# Design review: a minibinder against an Anaeromyxobacter glycogen-binding domain

The target is a glycogen-binding domain-containing protein from Anaeromyxobacter, and the sequence used here may be just one domain of it.

Target sequence: MNRRPRPLRGWCRAALLAAALGCSGAPRVRTAVVEARGGATVLRYDGAADAVYLRGTMTDWEPLPLRRAASGFALAVTLSPGRYEYHLEIHRAGMIEIVVPVGAERTADGFGGENAILRVP

The site combines strands bearing Arg55, Glu85, His87, Glu89 and Ile96 with loops that present Trp61 and Phe111. The binder is a 91-residue minibinder.

Starting binder sequence: MSKREKLKALIELAEDILEILDGIDDDDSEQGADVADGANRLKYNARLLYDQGPGDDDVDPEAVRYAVDFAGNLAEGFIEFLEAEARRRAQ

In silico complex, binder last:
């Protein structure tokens, strides 16, 4: 790996959905999870959205749509061993929100926000 | 130069880097792959900022500053890659 990782710092580009009247603090974080299963990586997003896209090194940062499921969105991808940096791009009511899975290893994205790291053995 | 003009220039820089990389035949290029990834990130993030709205006031100036700084780091990595490639071809 000869890359010069000089990510820019400071600002988080992820937005959290604001909840209800009364300033209840941060809204409930909608769960995005990643699992390894039989050689596939499964991503899920269980929040409300019109569309959800995977963006990352594995997609050359092009939008890869998650499929709508009964209770959210899901996508299975087959990834070779390696380190991947990614996030989910949530489209809702004409707005875009960047989401990183709960519990994922995080890194600065170079644009003031964070991305998730996925390590595939 | 307005924020939107800067973002458009960054998108064009990223596209130019990707086009040049596509024309170079380097079989073992983790360095080239890292530069391509950086260019793809810049293209995506700069377009995301550009699409925040039609007016320049809709664009977050802090985010533009981060994008410009990212582009500087990308350009340095690209130049280093080109220098390494030139040395390989001279051998």
């Amino acid at each position: 790996m000869n890359r010069r990782p000089r990510p820019l710092r400071g600002w988080c580009r992820a937005a959290l959905l604001a909840a209800a009247l009364g300033c209840s603090g941060a809204p409930r974080v909608r769960t995005a999870v990643v699992e390894a299963r039989g050689g596939a990586t499964v991503l899920r997003y269980d929040g409300a959205a019109d569309a959800v896209y995977l963006r990352g090194t594995m997609t050359d940062w092009e939008p890869l749509p998650l499929r709508r499921a009964a209770s959210g969105f899901a996508l299975a991808v087959t990834l070779s061993p390696g380190r991947y940096e990614y996030h989910l791009e949530i489209h809702r009511a004409g707005m875009i929100e960047i989401v990183v899975p709960v519990g994922a290893e995080r890194t600065a994205d170079g644009f003031g926000g964070e991305n998730a790291i996925l390590r595939v053995p | 130069m307005s924020k939107r003009e800067k973002l458009k220039a960054l998108i064009e820089l990223a596209e130019d880097i990707l086009e040049i990389l596509d024309g170079i035949d380097d079989d073992d290029s983790e360095q080239g792959a890292d530069v391509a990834d950086g260019a793809n990130r810049l293209k995506y993030n700069a377009r995301l900022l550009y699409d925040q709205g039609p007016g320049d006031d809709d664009v977050d100036p802090e985010a533009v500053r981060y994008a410009v700084d990212f582009a500087g780091n990308l350009a340095e990595g690209f130049i280093e890659f080109l220098e390494a490639e030139a040395r390989r071809r001279a051998q």

Binder helix 2 lies across the target's strands and Trp61 loop, while binder helices 2 and 3 together surround target Phe111. All structures and outcomes here are computed, and none has been checked by experiment. Each variant is compared with the parent sequence, meaning the best design up to that point.

## 1. Position 67, alanine to methionine

The predicted effect of p.Ala67Met is strongly negative. Binder Ala67, in helix 3, packs against target Phe111, whereas the methionine variant has no reliable binding pose. The aromatic ring probably needs the room that a small side chain leaves. The parent sequence stays.

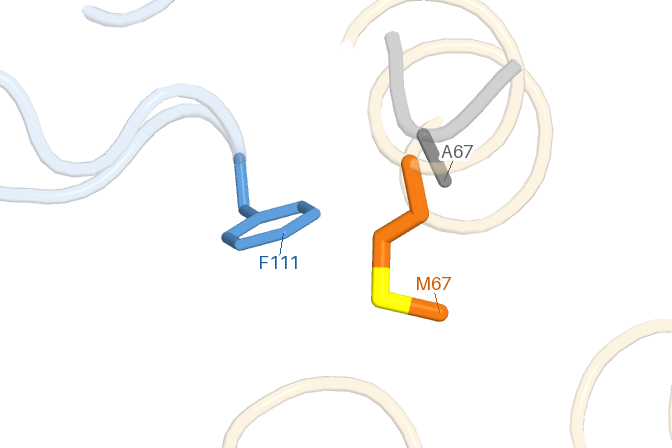
Binder p.Ala67Met beside target Phe111, with the old side chain gray, the new one orange and target residues blue. These views use one predicted model apiece and draw its polar contacts as dashes; only those that persist from model to model count as bonds in the text.

## 2. Position 80, glutamate to tryptophan

For p.Glu80Trp, the predicted effect is neutral. Neither side chain at this helix 3 position makes lasting contact with the target. The pose moves and binder Phe70 gains packing against target Trp11, but with no net benefit, so Glu80 remains.

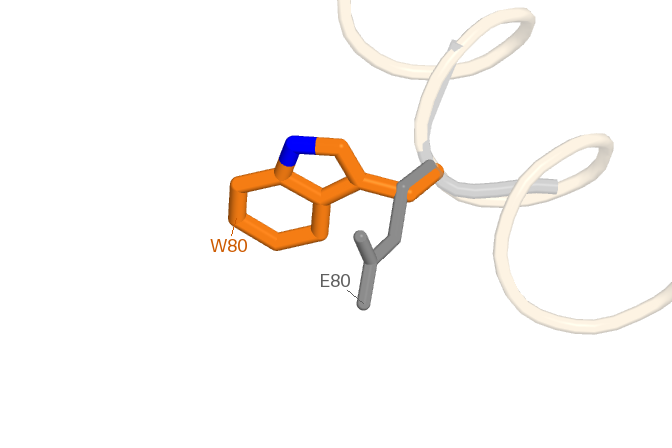
Binder p.Glu80Trp, with the old binder overlaid on the new pose and no target residue near enough to draw.

## 3. Position 37, aspartate to serine

The substitution p.Asp37Ser has a negative predicted effect. Binder Asp37, in helix 2, hydrogen-bonds to target Trp61, which serine only grazes. The binder shifts, and its Asn40, Leu48 and Phe70 lose packing against target Trp61, Ile96 and Gly110, respectively. The longer carboxylate appears to help hold the helix in register, and it stays.

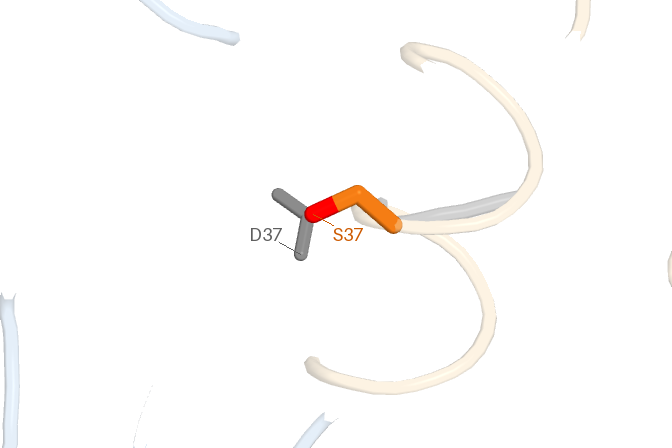
Binder p.Asp37Ser, with the old binder superposed on the new pose and no target residue within drawing range.

## 4. Position 48, leucine to tyrosine

With p.Leu48Tyr, the predicted effect is strongly negative. Binder Leu48 makes an aliphatic contact from helix 2 to target Ile96, and with tyrosine no dependable pose emerges. A long, rigid ring with a polar tip may fit poorly against this strand. Leucine is retained.

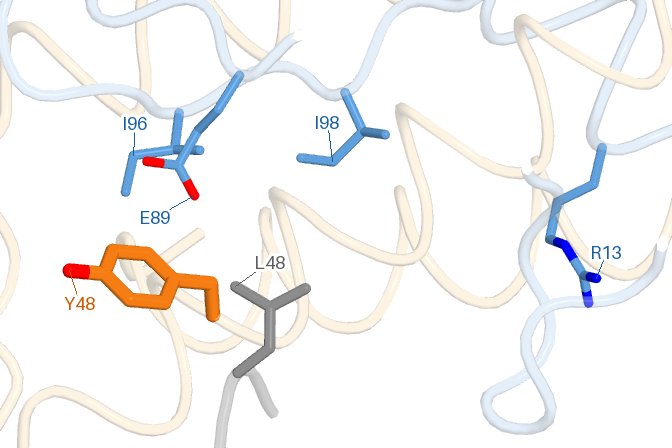
Binder p.Leu48Tyr with target Arg13, Glu89, Ile96 and Ile98.

## 5. Position 49, leucine to alanine

The predicted effect of p.Leu49Ala is sharply negative. Binder Leu49, in helix 2, has no consistent target contact, yet trimming it leaves the complex without a reliable pose. The contacts do not explain this, though leucine may support the binder's own helix packing. The parent sequence is kept.

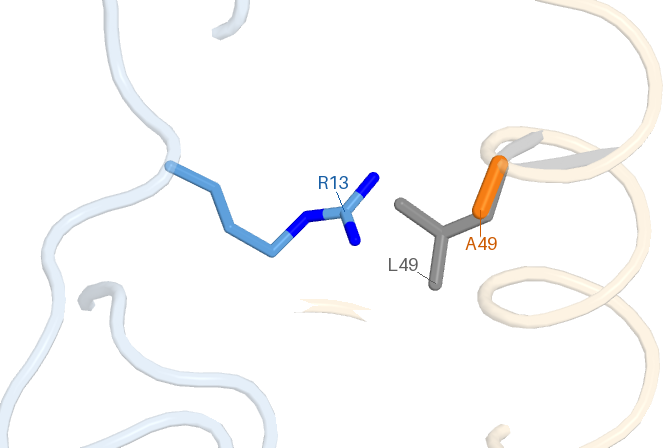
Binder p.Leu49Ala near target Arg13, with the variant overlaid on the earlier design's pose.

## 6. Position 34, aspartate to tyrosine

For p.Asp34Tyr, the predicted effect is strongly negative. Binder Asp34, in helix 2, does not steadily touch the target, but the tyrosine variant cannot be placed with confidence. No lost contact accounts for the result. Aspartate stays.

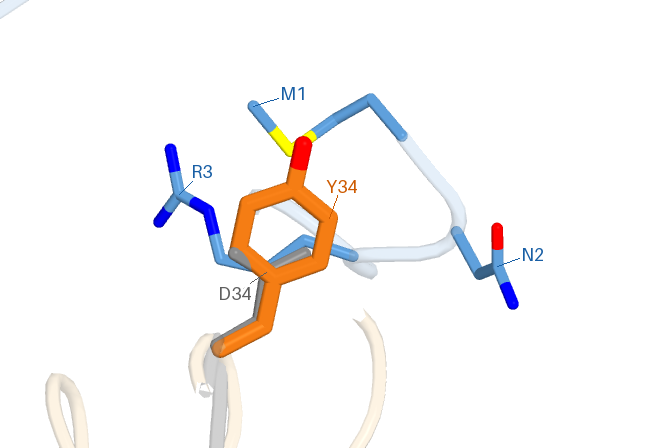
Binder p.Asp34Tyr near target Met1, Asn2 and Arg3, with the variant placed on the earlier design's pose.

## 7. Position 41, arginine to lysine

The substitution p.Arg41Lys has a positive predicted effect. Binder Arg41, in helix 2, packs against target Trp61 and Glu85 and forms a salt bridge with the latter. Lysine keeps the salt bridge and the Trp61 contact. It trades the packing on Glu85 for packing on target Asp109 and Phe111, and hydrogen-bonds to the Asp109 backbone.

Elsewhere, binder Asp37 gains a hydrogen bond to target Thr57, while binder Leu48 loosens from target Ile96. A compact ammonium group seems to fit between the target's loops better than a broad guanidinium, linking them without giving up the charge pair. This variant becomes the parent sequence.

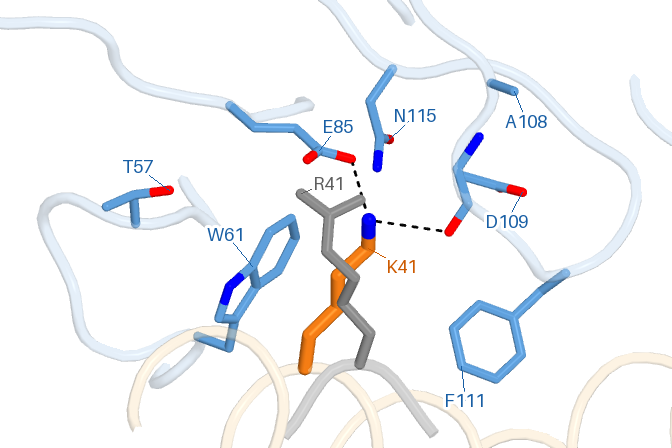
Binder p.Arg41Lys among target Thr57, Trp61, Glu85, Ala108, Asp109, Phe111 and Asn115.

## 8. Position 55, glycine to asparagine

The predicted effect of p.Gly55Asn is neutral. This binder loop position has no sustained target contact with either residue. The pose shifts and brings binder Asp37 near the like-charged target Glu85, with no evident net cost. The substitution is not carried forward.

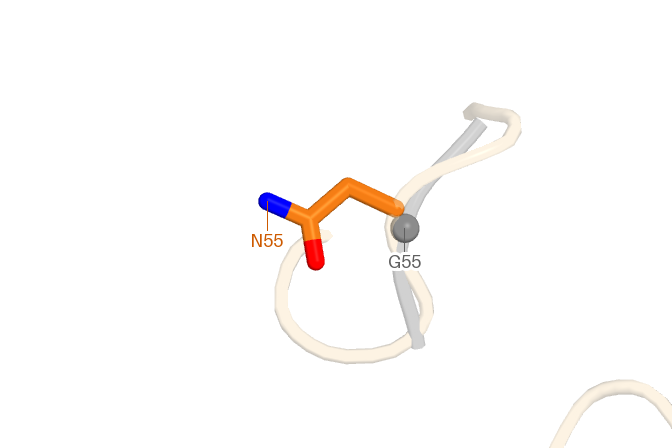
Binder p.Gly55Asn, with no target residue close enough to show.

## 9. Position 42, leucine to arginine

With p.Leu42Arg, the predicted effect is strongly negative. Binder Leu42, in helix 2, packs against target Phe111, while arginine finds no stable partner. In the altered pose, binder Lys41 loses its contacts with target Asp109 and Phe111 and packs on Glu85. Binder Asn45 takes up a hydrogen bond to the target's Asp109 backbone, and binder Asp37 nears target Glu85.

A charged group probably disrupts the hydrophobic seat for the target's phenyl ring. Leu42 remains.

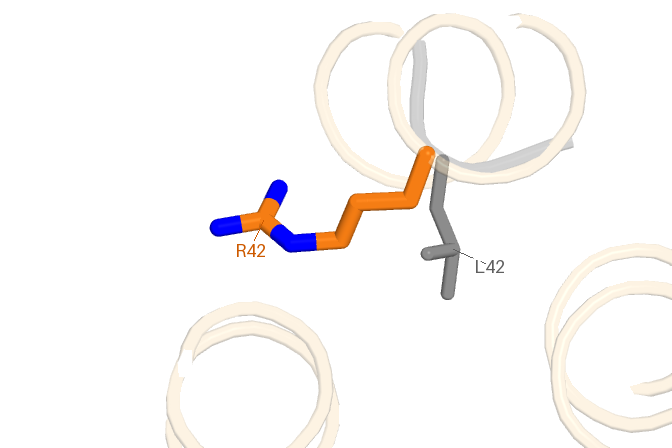
Binder p.Leu42Arg, with the old binder laid over the new pose and no target residue near enough to draw.

## 10. Position 80, glutamate to alanine

For p.Glu80Ala, the predicted effect is neutral. The pose moves, but binder residue 80 still has no steady target partner. Its acidic side chain appears as dispensable as the added bulk of tryptophan was unhelpful. The parent sequence is unchanged.

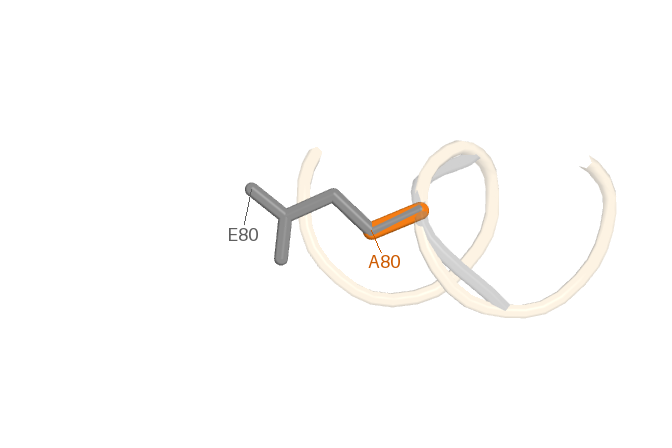
Binder p.Glu80Ala, with the old binder aligned to the new pose and no target residue in range.

## 11. Position 67, alanine to leucine

The substitution p.Ala67Leu has a strongly negative predicted effect. In place of binder Ala67's packing on target Phe111, there is no trustworthy pose. Branched leucine fares like flexible methionine, which suggests that size is the limit here, even for hydrophobic residues. Alanine is kept.

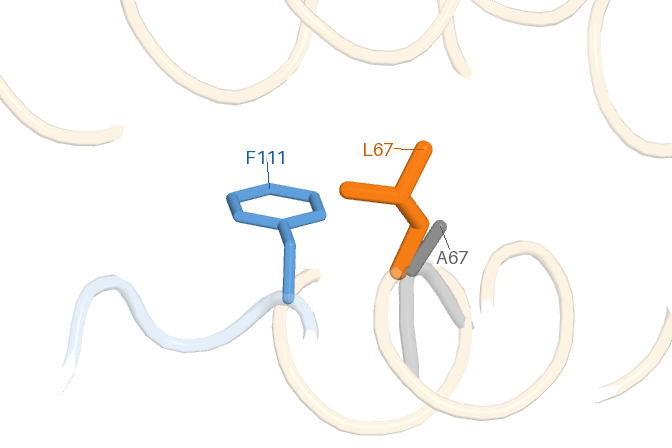
Binder p.Ala67Leu beside target Phe111, with the variant superposed on the earlier design's pose.

## 12. Position 80, glutamate to arginine

The predicted effect of p.Glu80Arg is neutral. Reversing the charge creates no lasting target contact, although binder Asp37 moves close to target Glu85. With acidic, basic, small and aromatic residues all faring alike, binder position 80 appears to have little say in the interface. Glutamate stays.

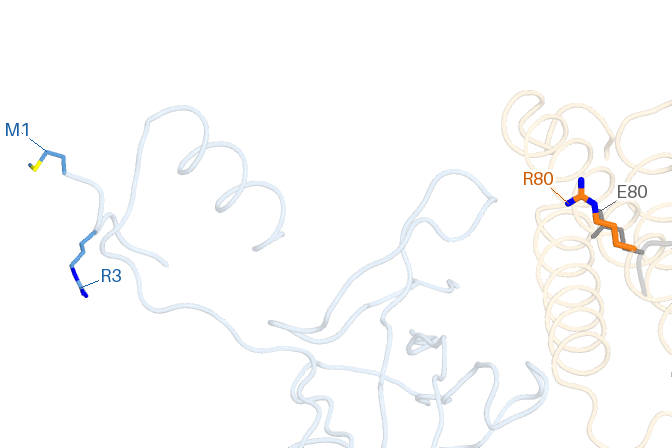
Binder p.Glu80Arg with target Met1 and Arg3.

## 13. Position 48, leucine to histidine

For p.Leu48His, the predicted effect is negative. In the current parent sequence, binder Leu48 only brushes target Ile96. Histidine loses even that, and the pose shifts. Taken with the tyrosine variant, this suggests that polar rings suit the position less well than an aliphatic chain, though so light a contact may not be the whole explanation. Leucine is retained.

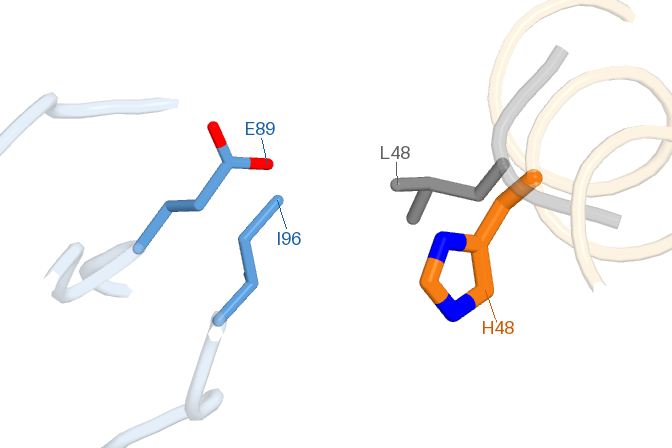
Binder p.Leu48His with target Glu89 and Ile96.

## 14. Position 45, asparagine to arginine

With p.Asn45Arg, the predicted effect is positive. Binder Asn45, in helix 2, packs against target Phe111. Arginine preserves that packing and adds a salt bridge to target Asp109. Its long chain can lie along the ring while its charged tip reaches the acid, which probably explains the gain.

The pose adjusts and leaves binder Asp37 near target Glu85, a like-charge approach that does not cancel the benefit. This variant, carrying Lys41 and Arg45, becomes the parent sequence.

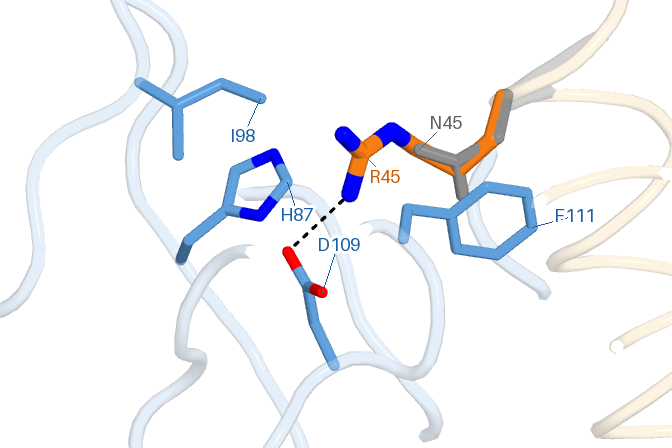
Binder p.Asn45Arg with target His87, Ile98, Asp109 and Phe111.

## 15. Position 69, aspartate to proline

The substitution p.Asp69Pro has a neutral predicted effect. Neither residue at this helix 3 position steadily contacts the target. Binder Lys41 exchanges packing on target Phe111 for packing on Glu85, and binder Leu49 meets Phe111. Proline usually strains a helix, so this tolerance deserves caution. Asp69 remains.

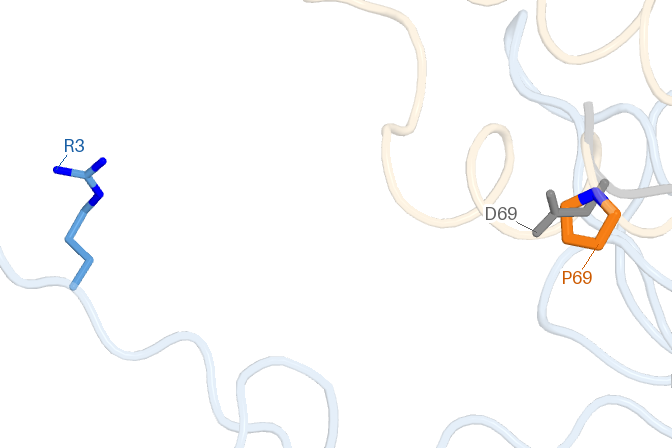
Binder p.Asp69Pro near target Arg3.

## 16. Position 45, arginine to glycine

The predicted effect of p.Arg45Gly is negative. Glycine gives up binder Arg45's salt bridge to target Asp109 and scarcely reaches target Phe111. As the pose shifts, binder Lys41 and Phe70 also lose their packing on Phe111. New packing of binder Leu49 on that ring and binder Lys41 on target Glu85 does not compensate.

The result supports a role for arginine's reach and charge, although glycine may also weaken the helix. Arg45 stays.

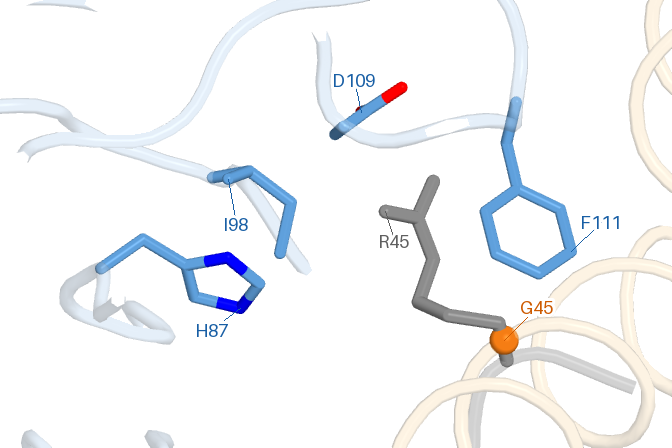
Binder p.Arg45Gly with target His87, Ile98, Asp109 and Phe111.

## 17. Position 66, tyrosine to glutamate

For p.Tyr66Glu, the predicted effect is neutral. Binder Tyr66, in helix 3, packs against target Phe111 and Gly112. In a shifted pose, glutamate still packs on Phe111 and hydrogen-bonds to the Gly112 backbone. The polar contact may offset the lost ring surface. The parent sequence keeps tyrosine.

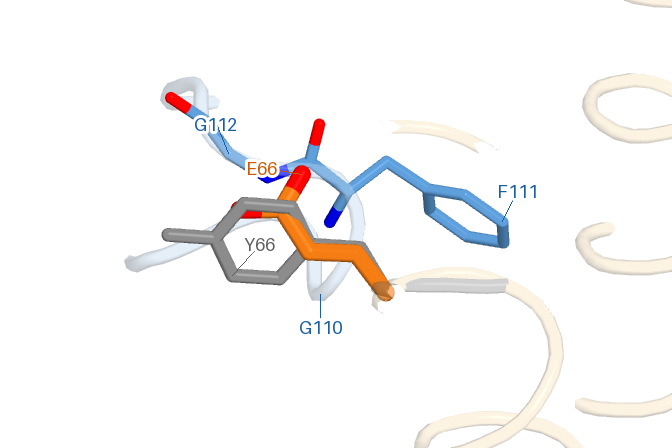
Binder p.Tyr66Glu with target Gly110, Phe111 and Gly112, the old binder overlaid on the new pose.

## 18. Position 40, asparagine to lysine

With p.Asn40Lys, the predicted effect is neutral. Both residues pack from binder helix 2 against target Asp60 and Trp61, and lysine adds a salt bridge to Asp60. That pair may gain little because it competes with water and restrains a flexible side chain. The substitution is not adopted.

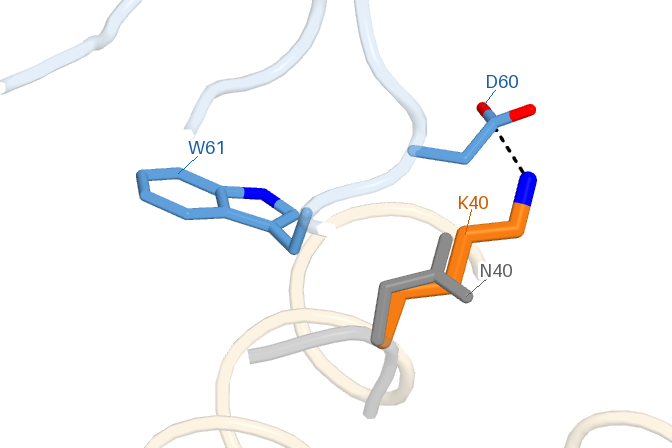
Binder p.Asn40Lys with target Asp60 and Trp61.

## The resulting design

The best design is variant 14, which combines p.Arg41Lys and p.Asn45Arg. Its predicted interface is confident and far better than that of the starting binder.

Final binder sequence: MSKREKLKALIELAEDILEILDGIDDDDSEQGADVADGANKLKYRARLLYDQGPGDDDVDPEAVRYAVDFAGNLAEGFIEFLEAEARRRAQ

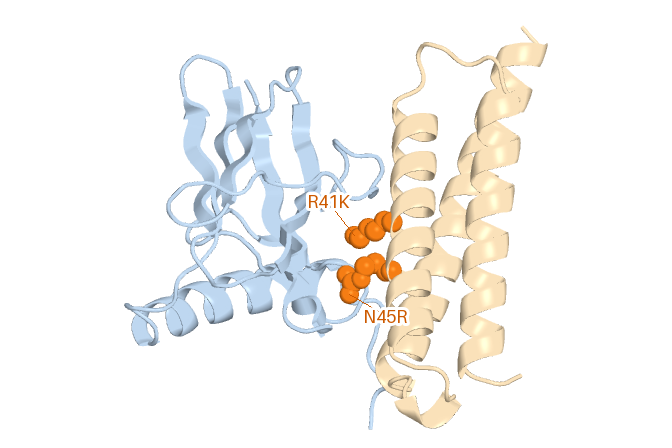
The whole final complex, with the target pale blue, the binder pale orange and side chains that differ from the start as orange spheres.

## What the target wants from a binder

The predictions favor a close hydrophobic seat for target Phe111, built from binder Leu42, Ala67 and Phe70. Position 67 should stay small and position 42 nonpolar, while position 66 accepts either tyrosine or glutamate. Beside that seat, they favor basic side chains matched to their partners: binder Lys41 for target Glu85 and the Asp109 backbone, and binder Arg45 for the Asp109 side chain.

At target Trp61 and Thr57, the modelled preference is for the hydrogen bonds of binder Asp37, despite its nearness to target Glu85. Binder Tyr44 packs against target Arg55, Trp61, His87 and Glu89 and hydrogen-bonds to the last two. It looks central, though no variant tests it.

On the binder, the predictions argue against bulk at 67, arginine at 42, serine at 37, glycine at 45 and polar rings at 48. They also favor keeping Asp34 and Leu49, although neither steadily touches the target. The substitutions tried at binder positions 40, 55, 69 and 80 bring no predicted gain, even where one adds a salt bridge.